Shaping a nanobody against a Flavobacteriales LacI/GalR-like sensor domain

This site asks a binder to satisfy different chemistries side by side: a strand edge offering backbone hydrogen bonds, a neighbouring helix with exposed nonpolar side chains, and a polar rim that includes glutamine and arginine. The difficulty is to cover the nonpolar surface without leaving polar groups short of partners. The target is a transcriptional regulator LacI/GalR-like sensor domain-containing protein from unclassified Flavobacteriales, and the binder is a 116-residue nanobody (VHH). All structures and binding effects described here are computed predictions, not measurements.

Target sequence: MFKTGEIYITPDDRDLVQIVKNAKSKHLKIGNEIGIISYNDSTLKEVVDNGITTISTDFIKMGQTLANMILNRSKRLVENSCSLIIRNSL

Starting nanobody: QVQLQESGGGLVQPGGSLRLSCAASGDVSNLDVYGWYRQSPGKQRELVATIASNGTRVHVYSVKGRFTISRENAKNAWYLQMNSLKPEDTGVYYCHAEDSYYRDSWGQGTQVTVSS

Folding the sequences together gives this model.
């Protein structure tokens, strides 16, 4: 699980491209030194870097999904209400 | 029951700063996750930042380097420090909390207006 630095959510793909480019230019290891969660999954996000964690839900369920992920709580309740795909960016 | 009250909103010039505060009262012992959301006119409410009881913080990328969420455990309060404000930050800001039973609580909202 991610332990160092800040975690950022990218609501659109332009922000995702920007943060990935910035992390590479600063030699930050995505998934270790910087965390990235992208909104809305796509097959491209499986292959960007070493895979980008994505979340697909309404804004209310996003807080519940993030809480479960941050605190390592049971995924059962979260999975009933949202789509979370954990990859190596987190 | 948990009640949330925001404060600290207002009118500020571009480049200015504001500090939003949220105070929680009622049955606060089980709160685990604390957040700030915002809603611009004509748009859906969006996550700005969240902080968990373990200290982990998440921010939306558009506020990177400008906004910081923090929490004061002893007072059941959390804050959003907003620096370098831009007109696109204008909106109603809502504090949010979730307890260990996945129950959500929301504040009434405080208006933030960034305008010259």
């Amino acid at each position: 699980m991610f332990k160092t630095g800040e975690i950022y959510i990218t609501p659109d793909d332009r922000d995702l491209v920007q943060i990935v480019k910035n992390a590479k230019s600063k030699h930050l290891k995505i998934g270790n030194e910087i965390g990235i969660i992208s909104y809305n999954d796509s097959t491209l996000k499986e292959v960007v870097d070493n895979g980008i964690t994505t979340i697909s839900t309404d804004f209310i369920k996003m807080g519940q999904t993030l809480a479960n992920m941050i605190l390592n709580r049971s995924k059962r309740l979260v999975e009933n209400s949202c789509s979370l795909i954990i990859r190596n960016s987190l | 029951q948990v009640q949330l009250q925001e404060s600290g909103g207002g009118l500020v010039q571009p480049g200015g700063s504001l500090r939003l505060s949220c105070a929680a009262s009622g049955d606060v012992s089980n709160l685990d996750v604390y957040g700030w959301y915002r809603q611009s006119p004509g748009k859906q409410r969006e996550l700005v930042a969240t902080i968990a009881s373990n200290g982990t913080r998440v921010h939306v990328y558009s506020v990177k380097g400008r906004f910081t969420i923090s929490r004061e455990n002893a007072k059941n309060a959390w804050y959003l420090q907003m620096n370098s404000l831009k007109p696109e930050d204008t909106g109603v800001y809502y504090c949010h909390a979730e307890d260990s039973y996945y129950r959500d609580s929301w504040g009434q909202g405080t208006q933030v207006t960034v305008s010259s």

Numbering is sequential along each chain and follows no antibody scheme. In the starting model, binder His59 and Tyr61 pair with the target strand at Ile7 and Ile9. CDR1 and CDR2 cover target Ala67, Ile70 and Leu71 on the helix, binder Asp32 forms a salt bridge with target Arg73, and CDR3 meets target Gln64 and Asn68. Each mutant is made from, and compared with, the baseline, meaning the best design so far. Its changes are carried forward only if it improves on that design.

1. For the R57I + Y102D mutant, predicted affinity falls relative to the baseline. Arg57 in CDR2 only grazes target Glu6 and Ile7, while Tyr102 in CDR3 hydrogen-bonds to target Asn68. Losing that bond may matter, but the mutant cannot be placed reliably on the target.

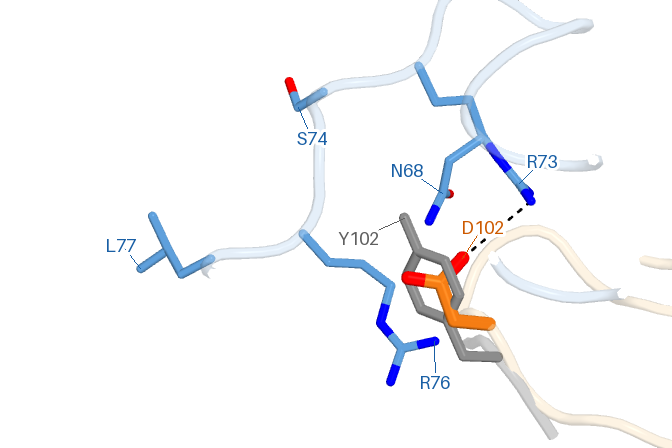
Y102D is shown near target Asn68 and Arg73, with the old side chain gray, the new one orange and target residues blue. The close-ups each come from a single predicted structure, whose polar contacts are dashed; the discussion ignores those that don't recur across predictions.

2. The binder with R57S + D104E is predicted to underperform the baseline. Serine shortens the side chain beside target Glu6, and glutamate lengthens the CDR3 acid that hydrogen-bonds to target Gln64. With the new binding geometry uncertain, neither change can be singled out.

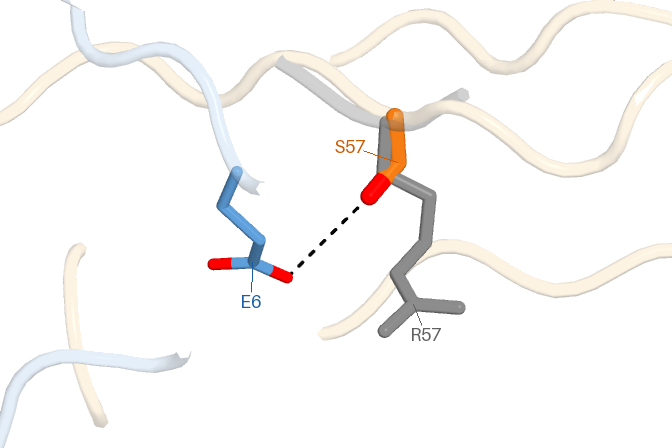
R57S is shown beside target Glu6.

3. After T56L + R57H + V58M + D104H, the binder is expected to hold the target more loosely than the baseline does. In CDR2, Thr56 rests on target Ile70, and Val58 on target Ile7 and Ile9. Larger residues might crowd this junction of helix and strand, though the binder also loses Arg57 and Asp104, and no dependable structure emerges.

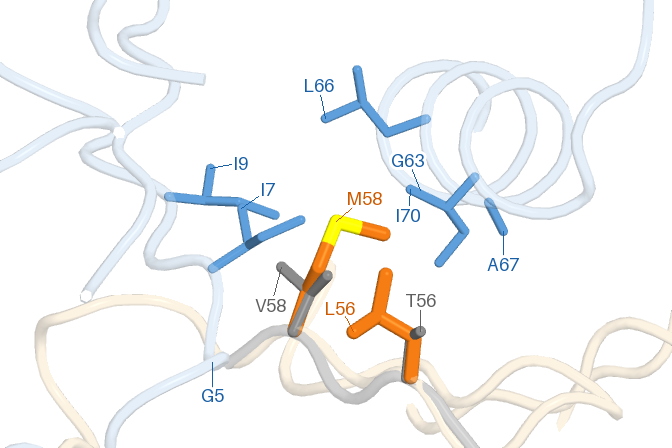
V58M and T56L are shown among target Ile7, Ile9, Leu66 and Ile70.

4. For D32E + S53Y + R57I + V58F, the prediction is weakened binding relative to the baseline. The mutant lengthens the CDR1 acid paired with target Arg73, removes binder Arg57, and introduces aromatic rings where smaller residues meet target Leu71, Ile7 and Ile9. Crowding is plausible, but the new contacts are unresolved.

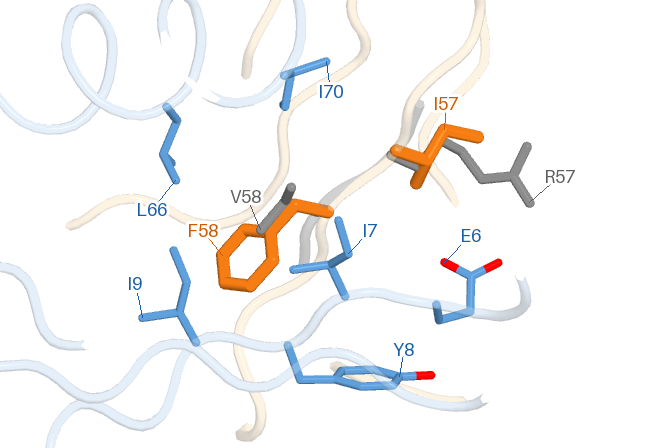
V58F and R57I are overlaid on the earlier design's pose, near target Glu6, Ile7 and Ile9.

5. It seems from the modelling that V33L + A52I + V58H + D99E is unfavorable to binding. Binder Val33 touches target Ala67, and binder Ala52 touches target Ile70 and Leu71. Both side chains grow, as does the CDR3 acid near target Arg73. Polar histidine may also suit the target strand's isoleucines poorly, although the mutant's placement is too uncertain to tell.

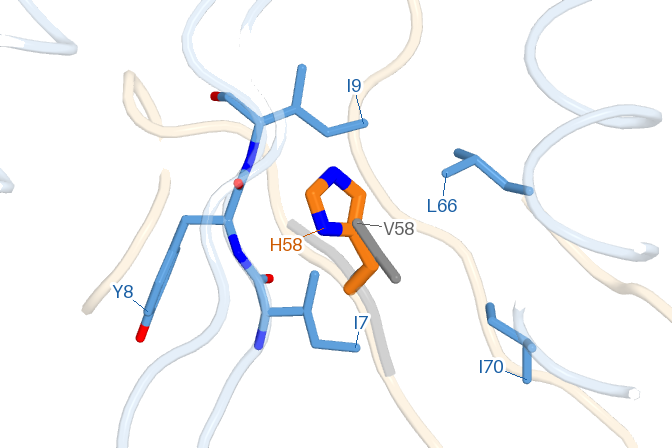
V58H is overlaid on the earlier design's pose, near target Ile7, Ile9 and Leu66.

6. For the T50I mutant, predicted affinity rises, and it becomes the baseline. Thr50 in CDR2 scarcely reaches target Leu66, whereas isoleucine packs against it. This isolated change keeps the branched shape while replacing a hydroxyl with a longer hydrocarbon arm, which probably covers the helix surface more fully.

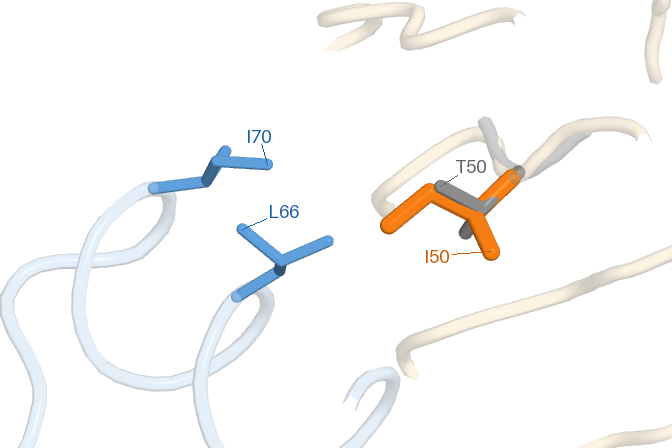
T50I is shown with target Leu66 and Ile70.

7. The binder with T56E + Y102G roughly matches the baseline in predicted affinity and is not retained. Binder Glu56 lies against target Ile70 as threonine does, presumably through its methylene groups. Binder Tyr102 only brushes the rim in this baseline, so glycine, which makes no lasting contact, appears to give up little.

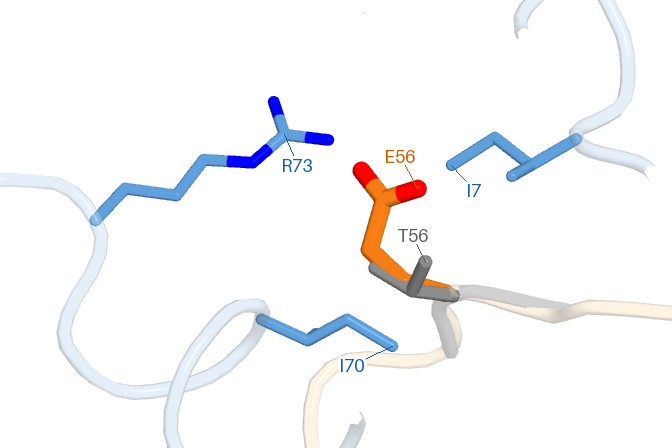
T56E is shown with target Ile7, Ile70 and Arg73.

8. After D32A + E98L, the modelled binder holds the target more loosely than the baseline does. Asp32 in CDR1 and Glu98 in CDR3 both form salt bridges with target Arg73, and both bridges disappear. Binder Leu98 reaches target Ala67, but this apparently cannot offset the lost charge pairing and reduced packing on target Leu71.

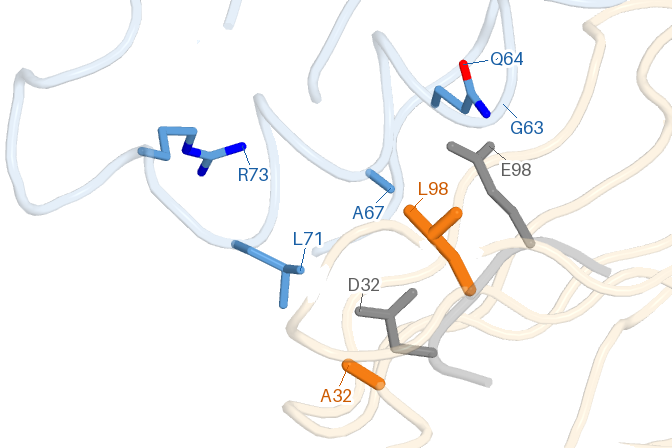
E98L and D32A are shown with target Gln64, Ala67, Leu71 and Arg73.

9. For N54S + T56I, binding is computed to be weaker than in the baseline. Asn54 and Thr56 in CDR2 cover target Leu71 and Ile70, respectively. Serine offers less surface, whereas isoleucine would ordinarily suit such neighbours. Without a trustworthy model of the complex, the loss remains unexplained.

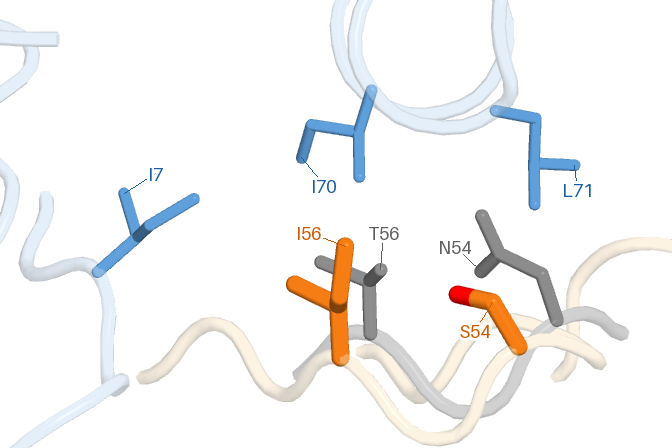
T56I and N54S are shown with target Ile7, Ile70 and Leu71.

10. Placed in the baseline, D32A + E98L + Y101S + Y102R appears strongly unfavorable to predicted binding. The acidic partners of target Arg73 are again removed, along with CDR3 tyrosines that make little or no contact. An added arginine could be repelled by the now uncompensated target charge, though the mutant has no reliable placement to confirm this.

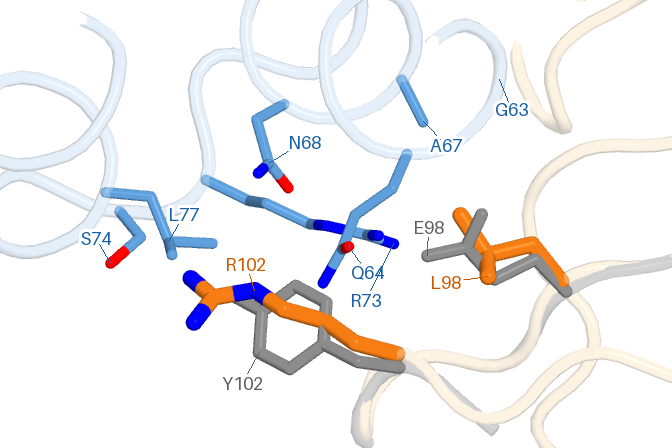
Y102R and E98L are overlaid on the earlier design's pose, near target Gln64, Asn68 and Arg73.

11. For the E98D + Y102R mutant, computed affinity rises, and both changes enter the baseline. Binder Asp98 stays against target Gln64 but lacks glutamate's salt bridge, while binder Arg102 gains a hydrogen bond to target Asn68. The arginine sits close to target Arg73, and the binder's acids at 32 and 98 may make that like charge tolerable.

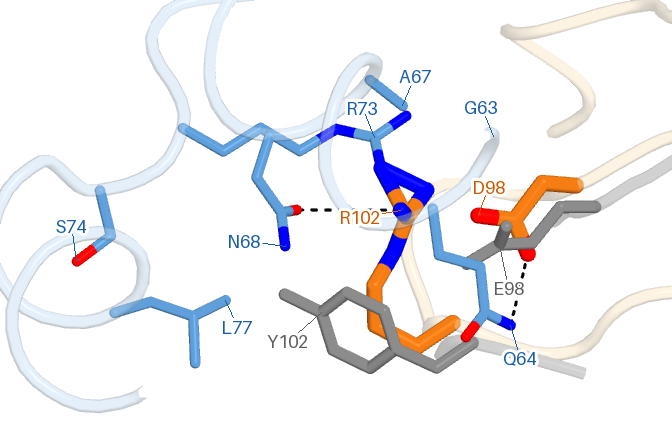
Y102R and E98D are shown with target Gln64, Asn68 and Arg73.

12. The binder with V33Y + D98L + R102L + D104L is predicted to underperform the baseline. Binder Tyr33 extends its contact from target Ala67 to Gly63, and the leucines meet or brush target Gln64, but the hydrogen bond to target Asn68 is lost. Surrounding a polar amide with hydrocarbon probably costs more than the extra packing returns.

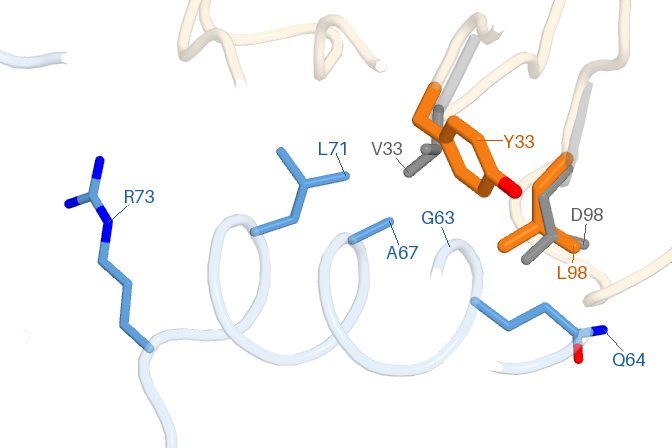
V33Y and D98L are shown with target Gly63, Gln64 and Ala67.

13. After N54Q + R102D, the binder is expected to hold on about as tightly as the baseline, which stays in place. Binder Gln54 keeps contact with target Leu71 and bonds to the backbone of target Ile70. Binder Asp102 trades the bond to target Asn68 for one from its own backbone to target Gln64, and removes the like charge near target Arg73. These effects seem to balance.

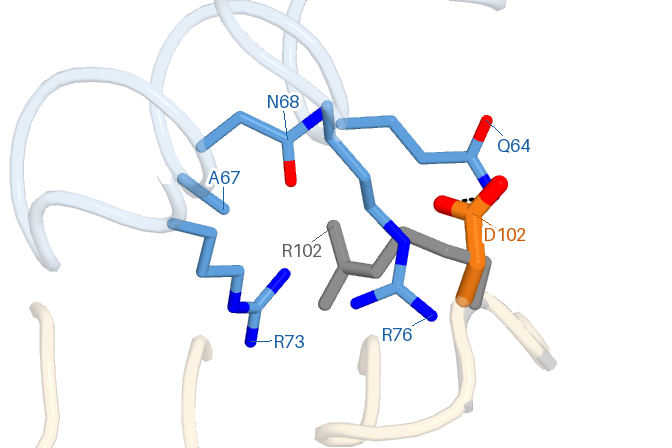
R102D is shown with target Gln64, Asn68, Arg73 and Arg76.

14. For D32R, the prediction is greatly weakened binding relative to the baseline. The CDR1 side chain still lies on target Leu71, but its salt bridge with target Arg73 is gone, as is the bond from binder Arg102 to target Asn68. Because this change stands alone, charge reversal beside the target arginine is the likeliest cause.

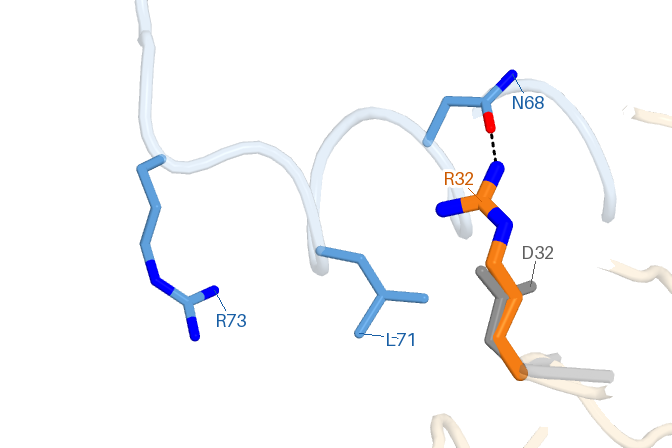
D32R is shown with target Asn68, Leu71 and Arg73.

15. It seems from the modelling that R57L + D98N is strongly unfavorable to binding. Binder Leu57 packs against target Glu6 and forms a backbone bond with target Ile7, but binder Asn98 retains only a glancing contact with target Gln64. Removing negative charge near target Arg73 may contribute, as may lost packing on target Tyr8 and Met62, although the contacts do not fully explain so large a drop.

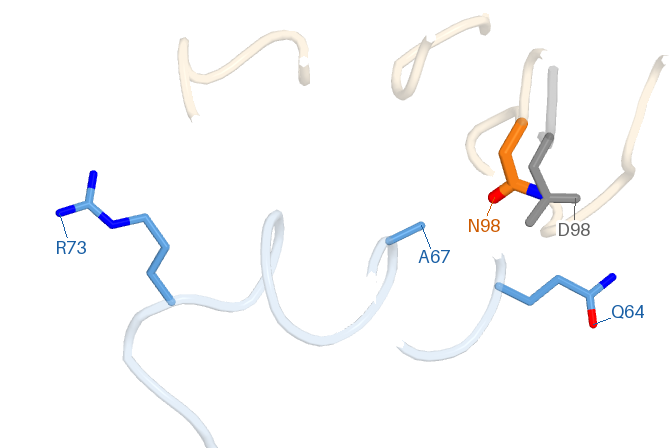
D98N is shown with target Gln64, Ala67 and Arg73.

16. For the H59W + R102N mutant, predicted affinity falls below that of the baseline. Trp59 in CDR2 preserves the strand pairing and the contact with target Tyr8, and binder Asn102 bonds to target Gln64 and Asn68. Nothing here clearly explains the decline, though binder Asp98, Leu47 and Tyr61 each lose some packing.

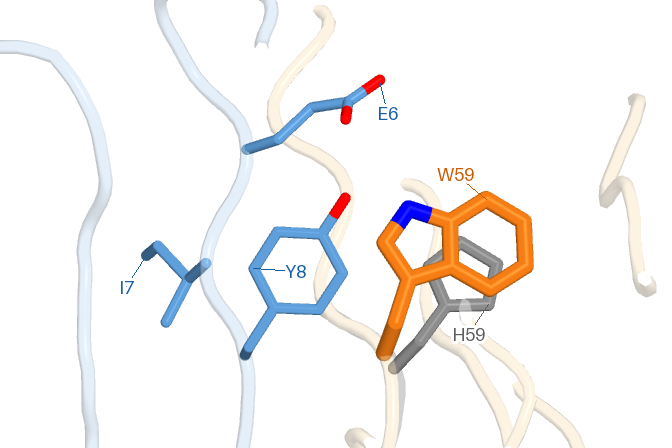
H59W is shown with target Glu6, Ile7 and Tyr8.

17. The binder with D32S + V33M is predicted to outbind the baseline and replaces it. In CDR1, Ser32 gives up the salt bridge with target Arg73, while Met33 stays on target Ala67. Binder Ile50 now also reaches target Gly63 and Ala67. Closer seating on the helix may outweigh the lost bridge, so an acid at binder position 32 appears dispensable in this combination.

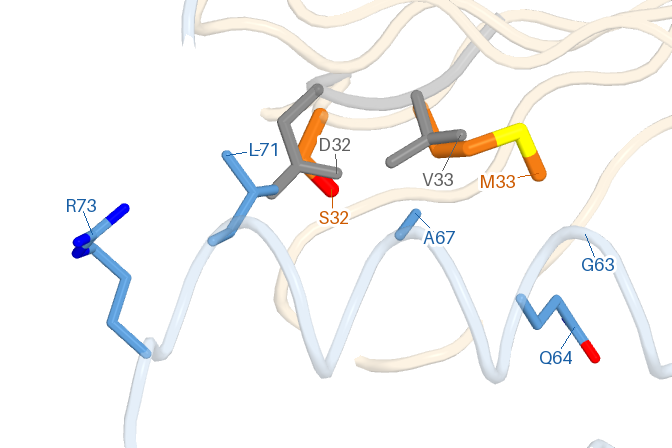
V33M and D32S are shown with target Gly63, Ala67, Leu71 and Arg73.

18. After M33D + D98L, the modelled binder holds the target far more loosely than the baseline does. Contact persists, with binder Asp33 against target Gln64 and Ala67, and binder Leu98 against target Gln64. The likely problem is chemical mismatch: a carboxylate must shed water to cover a methyl group, while a hydrocarbon faces the polar rim.

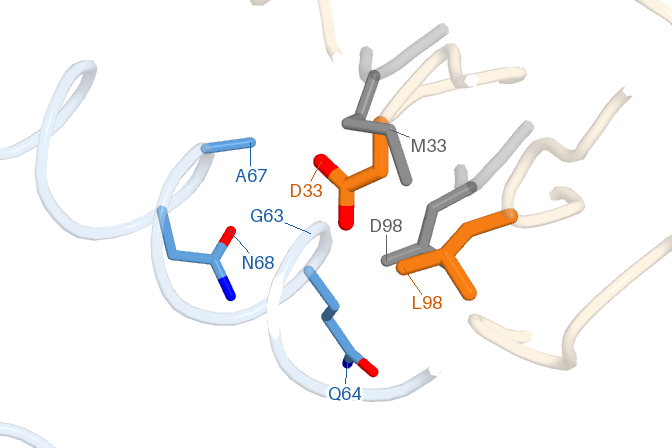
M33D and D98L are shown with target Gln64, Ala67 and Asn68.

19. For Y34W + I50Q + T56I + H59F, the prediction is improved binding, and the mutant becomes the baseline. Binder Ile56 keeps threonine's contact with target Ile70 and adds target Phe2, Lys3, Thr4 and Ile7, while binder Arg57 extends the backbone pairing to target Gly5 and Ile7. Binder Gln50 exchanges packing on target Leu66 and Ala67 for a hydrogen bond to the backbone of target Gly63. Binder Phe59 preserves the strand bonds and also touches target Glu6, whereas binder Trp34, like the tyrosine before it, makes no stable contact. Fuller engagement of the target's N-terminal segment is a plausible reason, but no change is isolated.

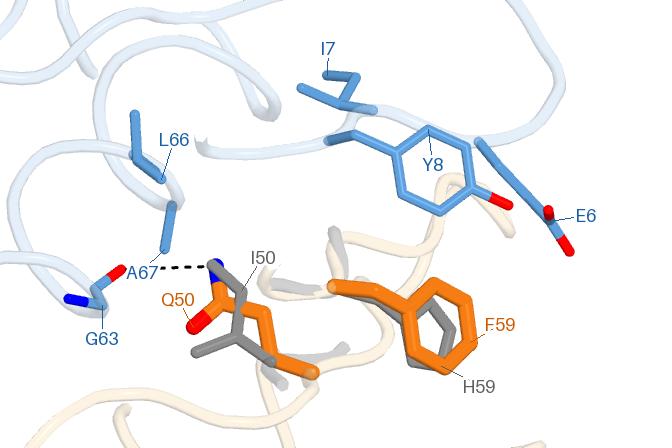
H59F and I50Q are shown with target Glu6, Tyr8, Gly63 and Leu66.

The best design overall carries D32S + V33M + Y34W + T50Q + T56I + H59F + E98D + Y102R relative to the start. Its predicted binding is far better than that of the starting nanobody, and its interface is modelled with moderate confidence.

Final nanobody: QVQLQESGGGLVQPGGSLRLSCAASGDVSNLSMWGWYRQSPGKQRELVAQIASNGIRVFVYSVKGRFTISRENAKNAWYLQMNSLKPEDTGVYYCHADDSYRRDSWGQGTQVTVSS

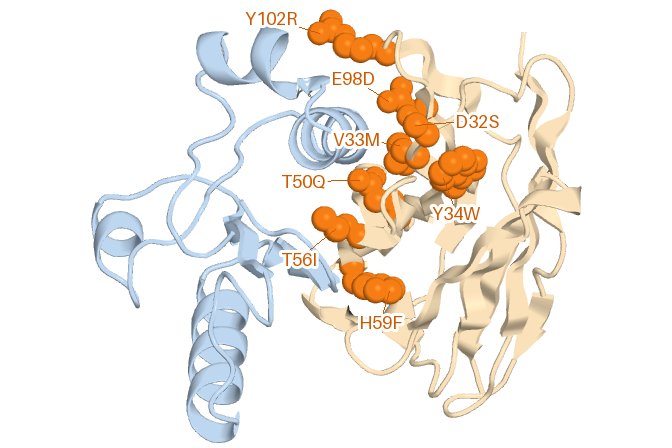
The whole final complex is shown with the target pale blue, the binder pale orange and side chains that differ from the start as orange spheres.

Along the target strand, the predictions favor backbone pairing through binder positions 57, 59 and 61, supported by compact Val58 and by rings at 59 and 61. Histidine and phenylalanine both serve at 59, while tryptophan appears only in a less favored pair. Every mutant replacing binder Arg57 or Val58 fares worse, although neither is changed alone. In the final model, that arginine also forms a salt bridge with target Glu6.

Over the helix, the predictions favor nonpolar methionine or valine at binder position 33, small alanine at 52 and an amide at 54. Position 50 seems to need more reach than threonine provides: isoleucine helps by itself, and glutamine is accommodated in the best combination. Isoleucine at 56 can pack broadly, but it occurs in both a losing and a winning mutant, so its value may depend on its companions.

At the rim formed by target Gln64 and Arg73, the predictions favor an acid at binder position 98, as every mutant with leucine or asparagine there loses ground. Position 32 takes aspartate or serine, each able to engage target Arg73, while 102 tolerates varied chemistry. The features to avoid are positive charge at 32 and, on the evidence of combined changes, an acid over target Ala67 or a leucine-rich CDR3 against the polar rim.